# Editing a minibinder against an ester cyclase

The target is an ester cyclase from the Terrabacteria group.

Target sequence: MEAENAHDFERCIAMFAHPRYEIIATGEVWDGHSGVNALLQENKKGFPDFRFHPESFHHSAEAVIVEGRFTGTHSGNWRGLPPTGRKVDFRLIIVFQFEGEQMVCERTYFDIGTPLRQLGVARDPNSRVGKLATAFNHPVVVGRAMIRSALNR

Starting binder sequence: GPRSPAVRRLRRLARRVDLSDPEAAFALLDAIQAVAAHDPDLTADDIEELIRIVEELRRRAEEAAAQGGRDVPQMVPVALFYLEFMLEDKRS

A model of the two together, with the target as the first chain:
Amino acid sequence: MEAENAHDFERCIAMFAHPRYEIIATGEVWDGHSGVNALLQENKKGFPDFRFHPESFHHSAEAVIVEGRFTGTHSGNWRGLPPTGRKVDFRLIIVFQFEGEQMVCERTYFDIGTPLRQLGVARDPNSRVGKLATAFNHPVVVGRAMIRSALNR
Amino acid sequence: GPRSPAVRRLRRLARRVDLSDPEAAFALLDAIQAVAAHDPDLTADDIEELIRIVEELRRRAEEAAAQGGRDVPQMVPVALFYLEFMLEDKRS
Repeated sequence: MEAENAHDFERCIAMFAHPRYEIIATGEVWDGHSGVNALLQENKKGFPDFRFHPESFHHSAEAVIVEGRFTGTHSGNWRGLPPTGRKVDFRLIIVFQFEGEQMVCERTYFDIGTPLRQLGVARDPNSRVGKLATAFNHPVVVGRAMIRSALNR
Repeated sequence: GPRSPAVRRLRRLARRVDLSDPEAAFALLDAIQAVAAHDPDLTADDIEELIRIVEELRRRAEEAAAQGGRDVPQMVPVALFYLEFMLEDKRS
């Protein structure tokens, strides 16, 4: 299963003459076979059991959109973060964009906060502790929101 | 055998589908997805048959490219790849 899943990702990349991954949550672009392979190797290093679980797809005239989840265990170094032993399980959307018959990119959309909270490197803004920490850390933004809410009454 | 009527219909449709026509291809792929996601009566044998159907569609798309036939729009193989993934997850 794990080896088969890793092989499937490499097979997917091989389908593209010029793969291009855009990660919207971070603004990163990983371009070409070398760029995309570097991303996959970084993720595999940090999460050797990394797996995509597609759940549905949708389509338009020029796009295929896949909804699913990524799962993995943070058991290696990943982007400078030493292993935490924590698990990630987060939802995402992958948009495969085409122009005519040519695929031009694969874009991923997900809430970056979700895996970061699962790894213990970000607070949950919806918890009582997270809501207090958000107000304390961003008083100008919270203050403006409170004033705006009061004025709109 | 113990295959659902919906799966038998999908197999018949798959034999006839023109994969170079994206609208026809995606109508079939949408139907496969819907059955896999929502049919409460699917057996393990039904899931294996759906996998077999998708593998055959992928093989046809690859053969068409190799034989210089009508181009199968790249959207179709991408969708087939992830549909196969989805079905394999349901098998386990």

All structures and binding changes here are computed rather than measured, and reflect how each variant's predicted interface is rated.

## Y82->L

The binder's Y82 lies against the target's C12, F52, P54, V66 and F96. What happens if it becomes a smaller leucine?

The edit is predicted to be harmless but brings no gain, so the starting design remains the parent sequence. Leucine reaches only the target's V66 and F96, which suggests that partial coverage of this hydrophobic patch is enough.

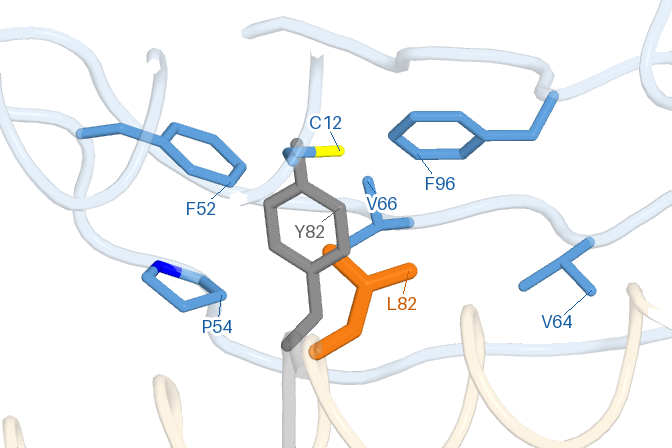
Y82->L near the target's F52, V66 and F96, with the old side chain gray, the new one orange and target residues blue. The close-ups each come from a single predicted structure, whose polar contacts are dashed; the text counts only contacts that most of the models share.

## Q33->R

On binder helix 2, Q33 touches the target's S56 and F57 and hydrogen bonds to the F57 backbone. How does arginine compare?

It ranks about the same and is not kept. Arginine retains only the packing against F57, and the binder's D30 loses its hydrogen bond to the target's H59. Neither hydrogen bond appears decisive in this candidate.

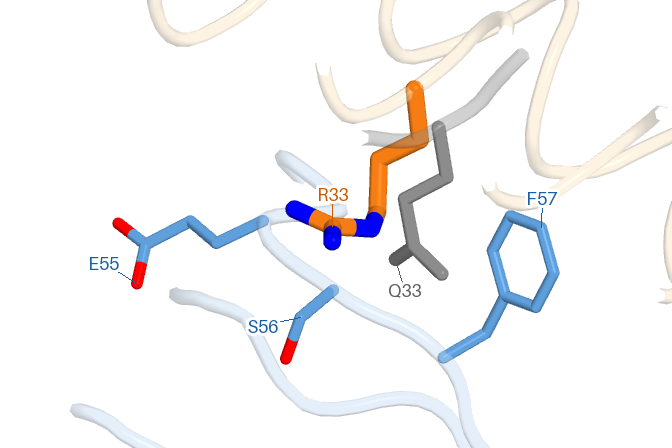
Q33->R beside the target's E55, S56 and F57.

## M75->R

M75, on binder helix 4, rests against the target's A61, E62, V64 and F98. What does a charged arginine do here?

It is predicted to stabilize the complex, and M75->R enters the parent sequence. Arginine still meets A61, V64 and F98, and adds hydrogen bonds to the target backbone at S60 and A61. Its long stem probably stands in for methionine while its tip supplies polar contacts.

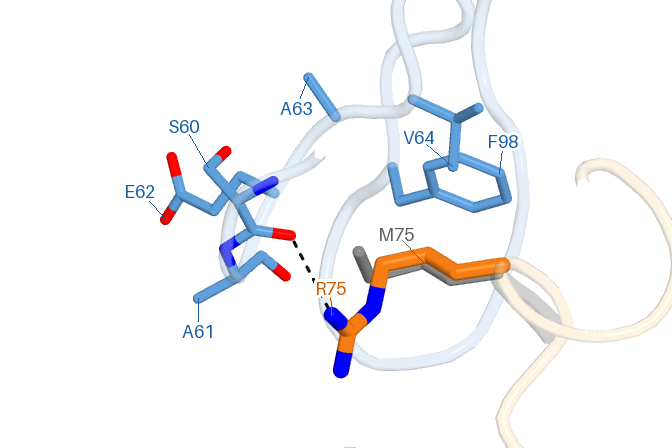
M75->R among the target's S60, A61, E62, V64 and F98.

## R75->V

The binder's R75 now bonds to the target backbone at S60 and A61 and touches A61, V64 and F98. How does a compact valine fare in its place?

This candidate ranks far worse, so arginine stays. The binder cannot be placed reliably, leaving no new contacts to read. Valine is presumably too short for the site, and its side chain cannot form hydrogen bonds.

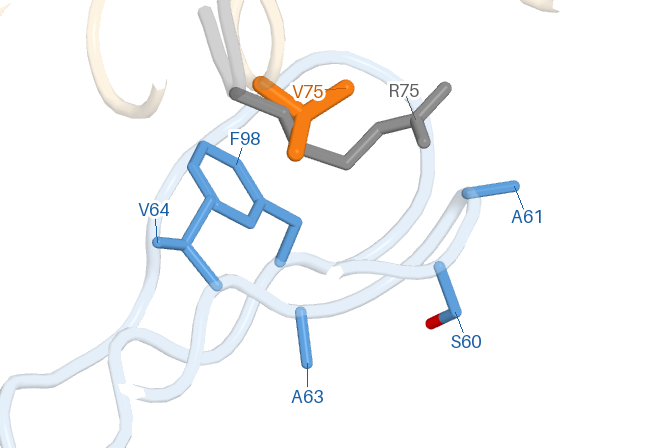
R75->V with the target's S60, A61, V64 and F98.

## Q33->M

The binder's Q33 still contacts the target's S56 and F57, with a hydrogen bond to the latter's backbone. What if it becomes a nonpolar methionine?

Little change in binding is expected, and glutamine is retained. Methionine touches F57 without the hydrogen bond, while other contacts are both gained and lost. As with arginine, simply lying against F57 seems sufficient.

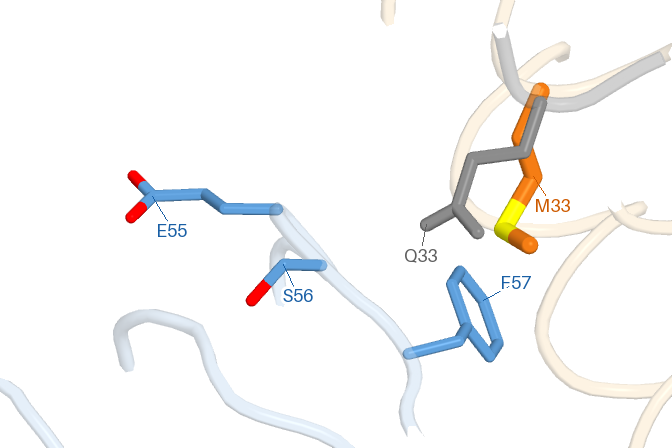
Q33->M next to the target's E55, S56 and F57.

## F81->I

In the parent sequence, F81 on helix 4 only grazes the target's R11. What comes of trading its ring for isoleucine?

The edit is expected to help and is carried forward. Isoleucine itself just brushes the target's R11, C12 and M15, but the binder's Q74 and V78 shift from the target's F16 to M15, and V78 also meets M103. The smaller side chain may let the helix settle more comfortably.

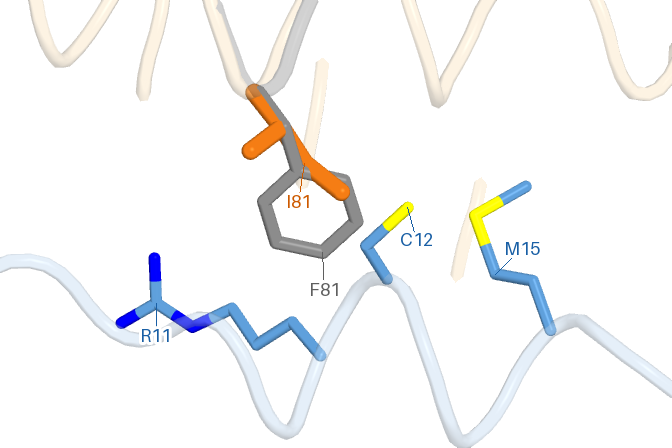
F81->I near the target's R11, C12 and M15.

## S92->L

S92 sits in the loop that ends the binder and has no lasting contact with the target. Does leucine change anything?

The candidate ranks level with the parent sequence, which keeps serine. Leucine finds no steady partner either, so its hydrophobic surface probably goes unused. A salt bridge from the binder's E84 to the target's R11 disappears at no evident cost.

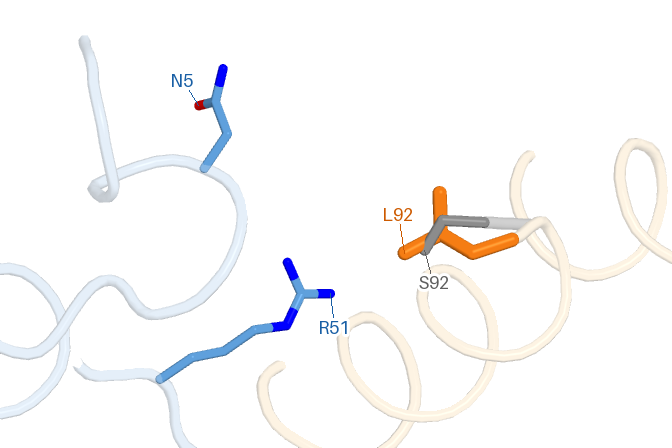
S92->L with the target's N5 and R51.

## Q74->H

Q74, on binder helix 4, hydrogen bonds to the target backbone at M15 and M103 and lies against both residues and F98. How does histidine, another polar residue, perform?

It is predicted to be harmful, and glutamine stays. Histidine touches the target's F98 and E101 and bonds to the E101 backbone instead, while the binder's R75 loses a salt bridge it had formed with E101. Glutamine's flexible amide seems better shaped to link M15 and M103.

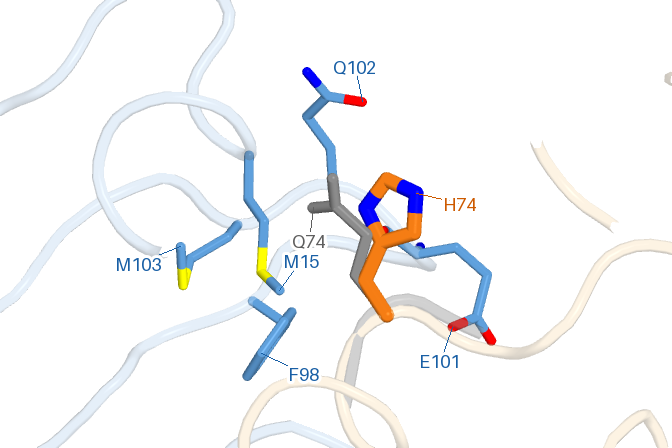
Q74->H among the target's M15, F98, E101 and M103.

## Q33->R alongside R75 and I81

The parent sequence now carries R75 and I81, and its Q33 still touches the target's S56 and F57 and bonds to the F57 backbone. What does arginine at position 33 do in this setting?

The predicted effect is again neutral, and the edit is dropped. Arginine lies against F57 and this time bonds to the target backbone at E55, apparently an even exchange of hydrogen bonds.

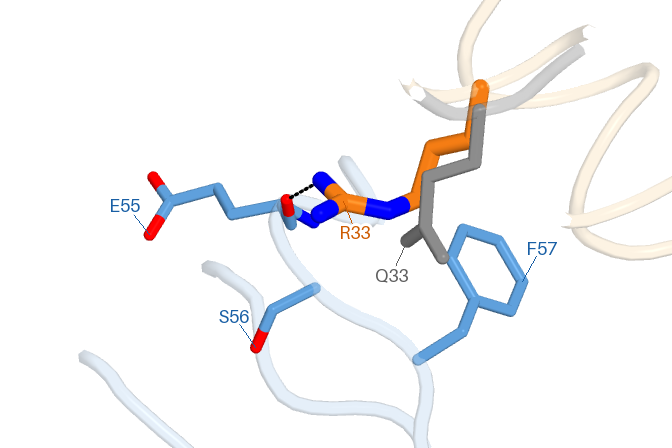
Q33->R by the target's E55, S56 and F57.

## I81->M

The binder's I81 makes only light contact with the target's R11, C12 and M15. How does a longer, unbranched methionine rank?

It comes out about equal, so isoleucine remains. Methionine sits more firmly against R11 and C12, but the binder's Q74 loses its packing with M15, and binder R75 its salt bridge to the target's E101. These changes may offset each other.

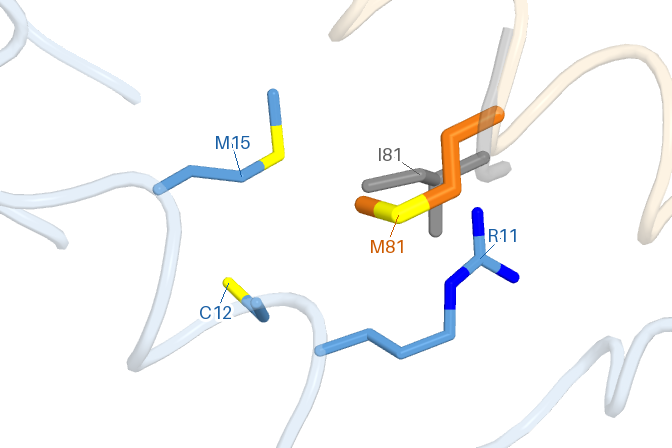
I81->M beside the target's R11, C12 and M15.

## R75->Y

The binder's R75 touches the target's A61, V64 and F98, bonds to the S60 and A61 backbone, and pairs with E101. What about tyrosine, which offers a ring and a hydroxyl?

Tyrosine is predicted to destabilize the complex severely and is rejected. No trustworthy arrangement of the chains emerges. A rigid, uncharged ring probably cannot follow the path taken by a flexible arginine or methionine.

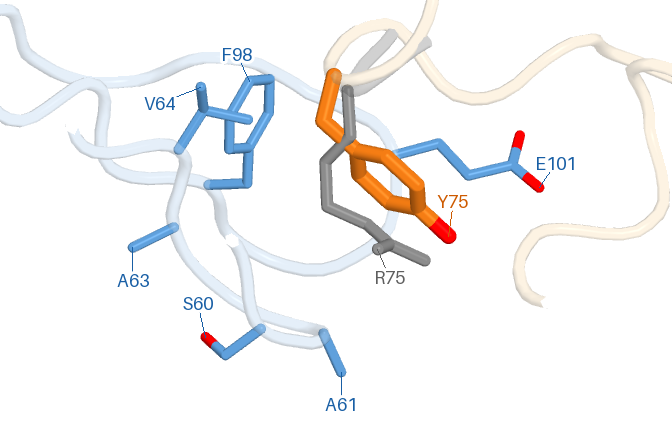
R75->Y with the target's S60, A61, V64, F98 and E101.

## F26->N

F26, on binder helix 2, leans on F57 and H59 in a target strand. What follows if it becomes a small, polar asparagine?

The edit is expected to hurt a great deal, so F26 stays. Asparagine hardly reaches H59 and leaves F57, and the binder's R75 loses its hydrogen bonds to the target's S60 and A61. The ring may both cover the strand and help position neighboring contacts.

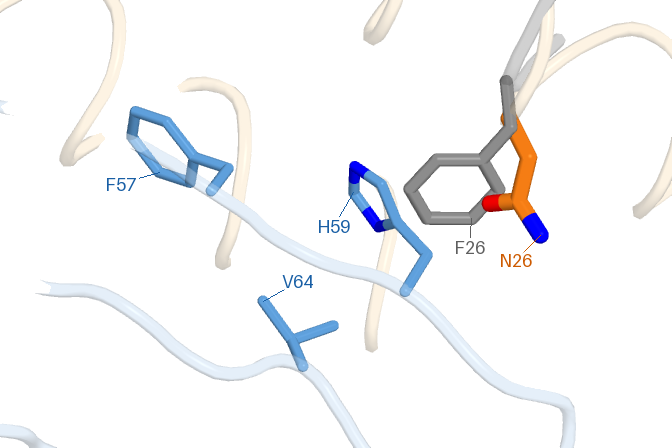
F26->N near the target's F57, H59 and V64.

## R58->F

R58, on binder helix 3, lies close to the target's R11, another positive charge. What is the effect of an uncharged phenylalanine?

The candidate ranks worse, and arginine is kept. Phenylalanine rests against R11 and removes the like-charge pairing, so the contacts do not explain the result.

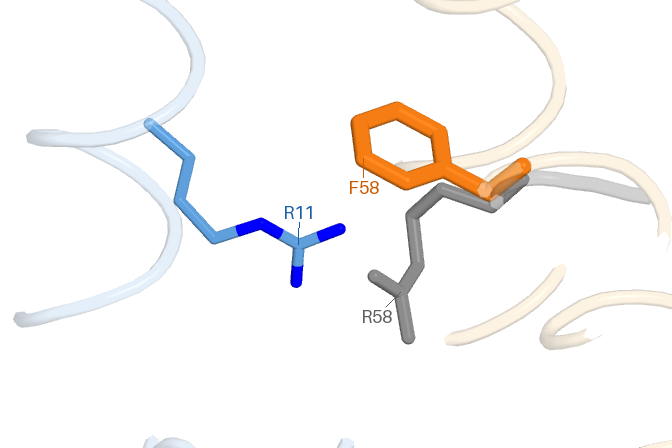
R58->F next to the target's R11.

## F85->M

F85, on binder helix 4, contacts the target's D8 and P54. How does a flexible methionine do in place of the ring?

It is predicted to be helpful and joins the parent sequence. Methionine keeps those contacts and also reaches the target's F9, perhaps because it can bend where a ring cannot. Nearby, the target's R11 gains packing with the binder's R58 and loses its salt bridge to binder E84.

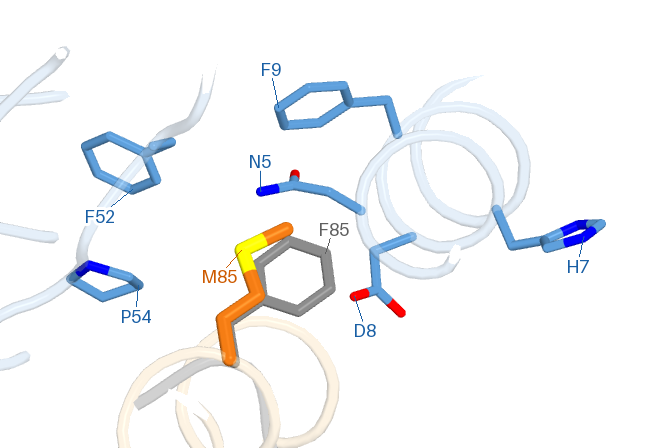
F85->M among the target's N5, D8, F9 and P54.

## F26->I

The binder's F26 still covers the target's F57 and H59. What if the replacement is hydrophobic, an isoleucine?

This edit is expected to hurt, and the parent sequence stands. Isoleucine touches H59 but not F57, and the binder's R75 loses its bond to the target's A61 backbone. Taken with the larger setback for asparagine, this suggests that both hydrophobicity and the ring's reach matter.

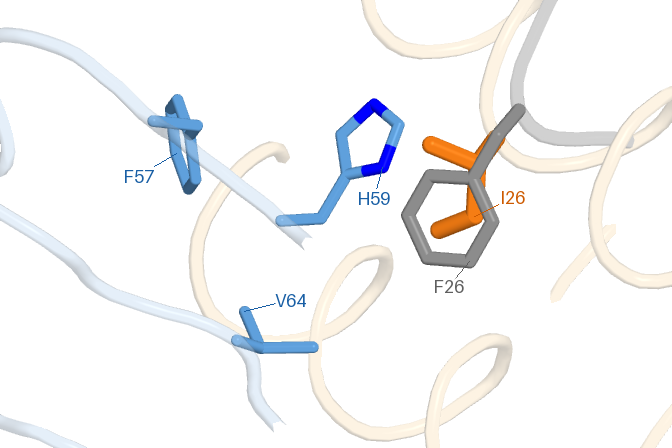
F26->I beside the target's F57, H59 and V64.

## R75->F

The binder's R75 combines packing against the target's A61, V64 and F98 with polar links to S60, A61 and E101. Where does a wholly nonpolar phenylalanine rank?

It ranks far worse and is discarded. The ring meets V64 and F98 but makes none of the polar links, and binder helix 2 loses contacts too. Since the nonpolar methionine could occupy this site, the ring's shape is probably part of the problem.

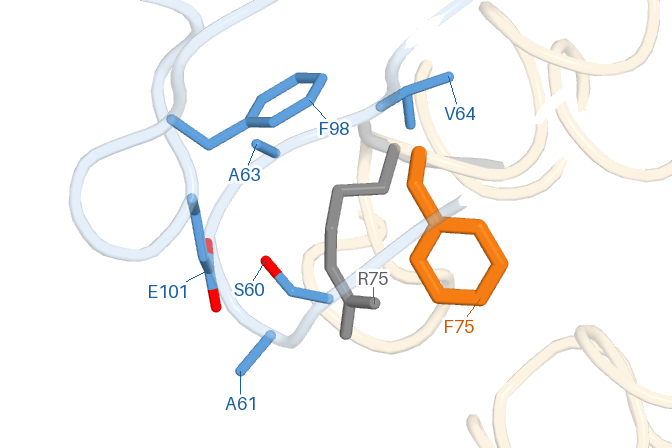
R75->F with the target's S60, A61, V64, F98 and E101.

## M86->L

M86, on binder helix 4, runs along the target's P54, E55 and S56. Does a shorter, branched leucine make a difference?

The edit is predicted to be harmless, with no advantage, so methionine stays. Leucine holds on to P54 and E55 and gives up S56, a contact that seems dispensable.

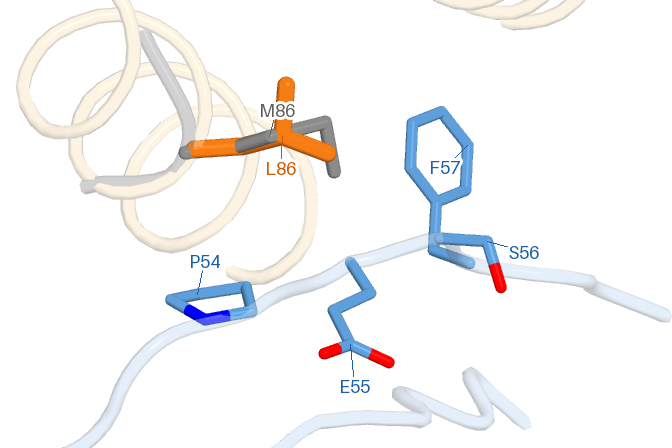
M86->L along the target's P54, E55, S56 and F57.

## L29->H

In the parent sequence, L29 on helix 2 only skims the target's F57. What does histidine do there?

It is predicted to stabilize the complex and is kept. Histidine makes fuller contact with F57, possibly through a favorable meeting of rings. F57 also gains the binder's Y82 as a neighbor while losing binder F26 and the hydrogen bond from binder Q33, and F26 now meets the target's V64. The benefit may come from this wider rearrangement.

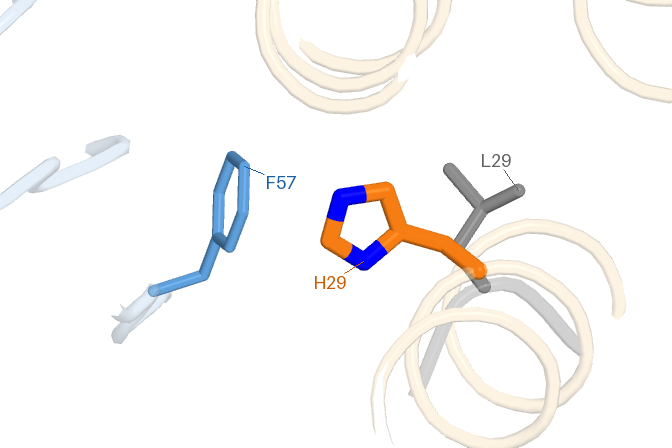
L29->H next to the target's F57.

## The design with L29->H/M75->R/F81->I/F85->M

The best design overall carries these four edits. It ranks far better than the start, and its interface is predicted with confidence.

Final binder sequence: GPRSPAVRRLRRLARRVDLSDPEAAFALHDAIQAVAAHDPDLTADDIEELIRIVEELRRRAEEAAAQGGRDVPQRVPVALIYLEMMLEDKRS

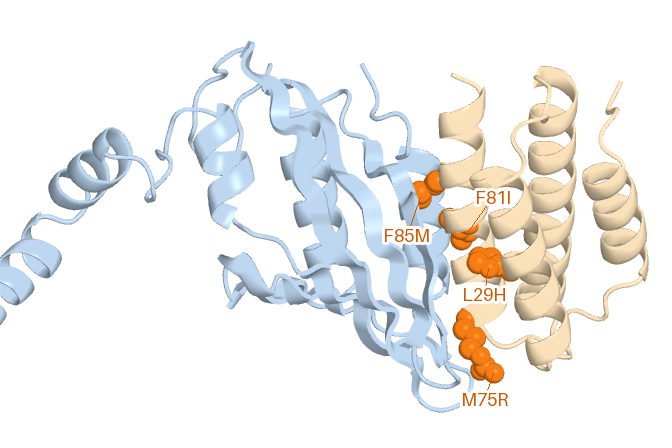
The whole final complex, with the target pale blue, the binder pale orange and the side chains that differ from the start as orange spheres.

## What this target wants from a binder

The predictions favor a binder that lays helix 4 across the target's hydrophobic surface around M15, P54, F96 and F98, while helix 2 covers the target strand at F57 and H59.

The most sensitive binder positions tested are 75 and 26. Position 75 does best with arginine, whose flexible stem lies on the target's A61 and F98 and whose charge pairs with E101. Its earlier backbone hydrogen bonds are absent from the final model, so they may not be essential. Position 26 favors a large hydrophobic ring, and position 74 favors glutamine, which bonds to the target backbone at M15 and M103.

Elsewhere on the binder, the predictions prefer histidine at 29, isoleucine or methionine at 81, and methionine at 85. Positions 33, 82, 86 and 92 tolerate the edits tried without gaining from them. The choices to avoid are valine or an aromatic ring at 75, asparagine or isoleucine at 26, histidine at 74, and phenylalanine at 58, 81 or 85.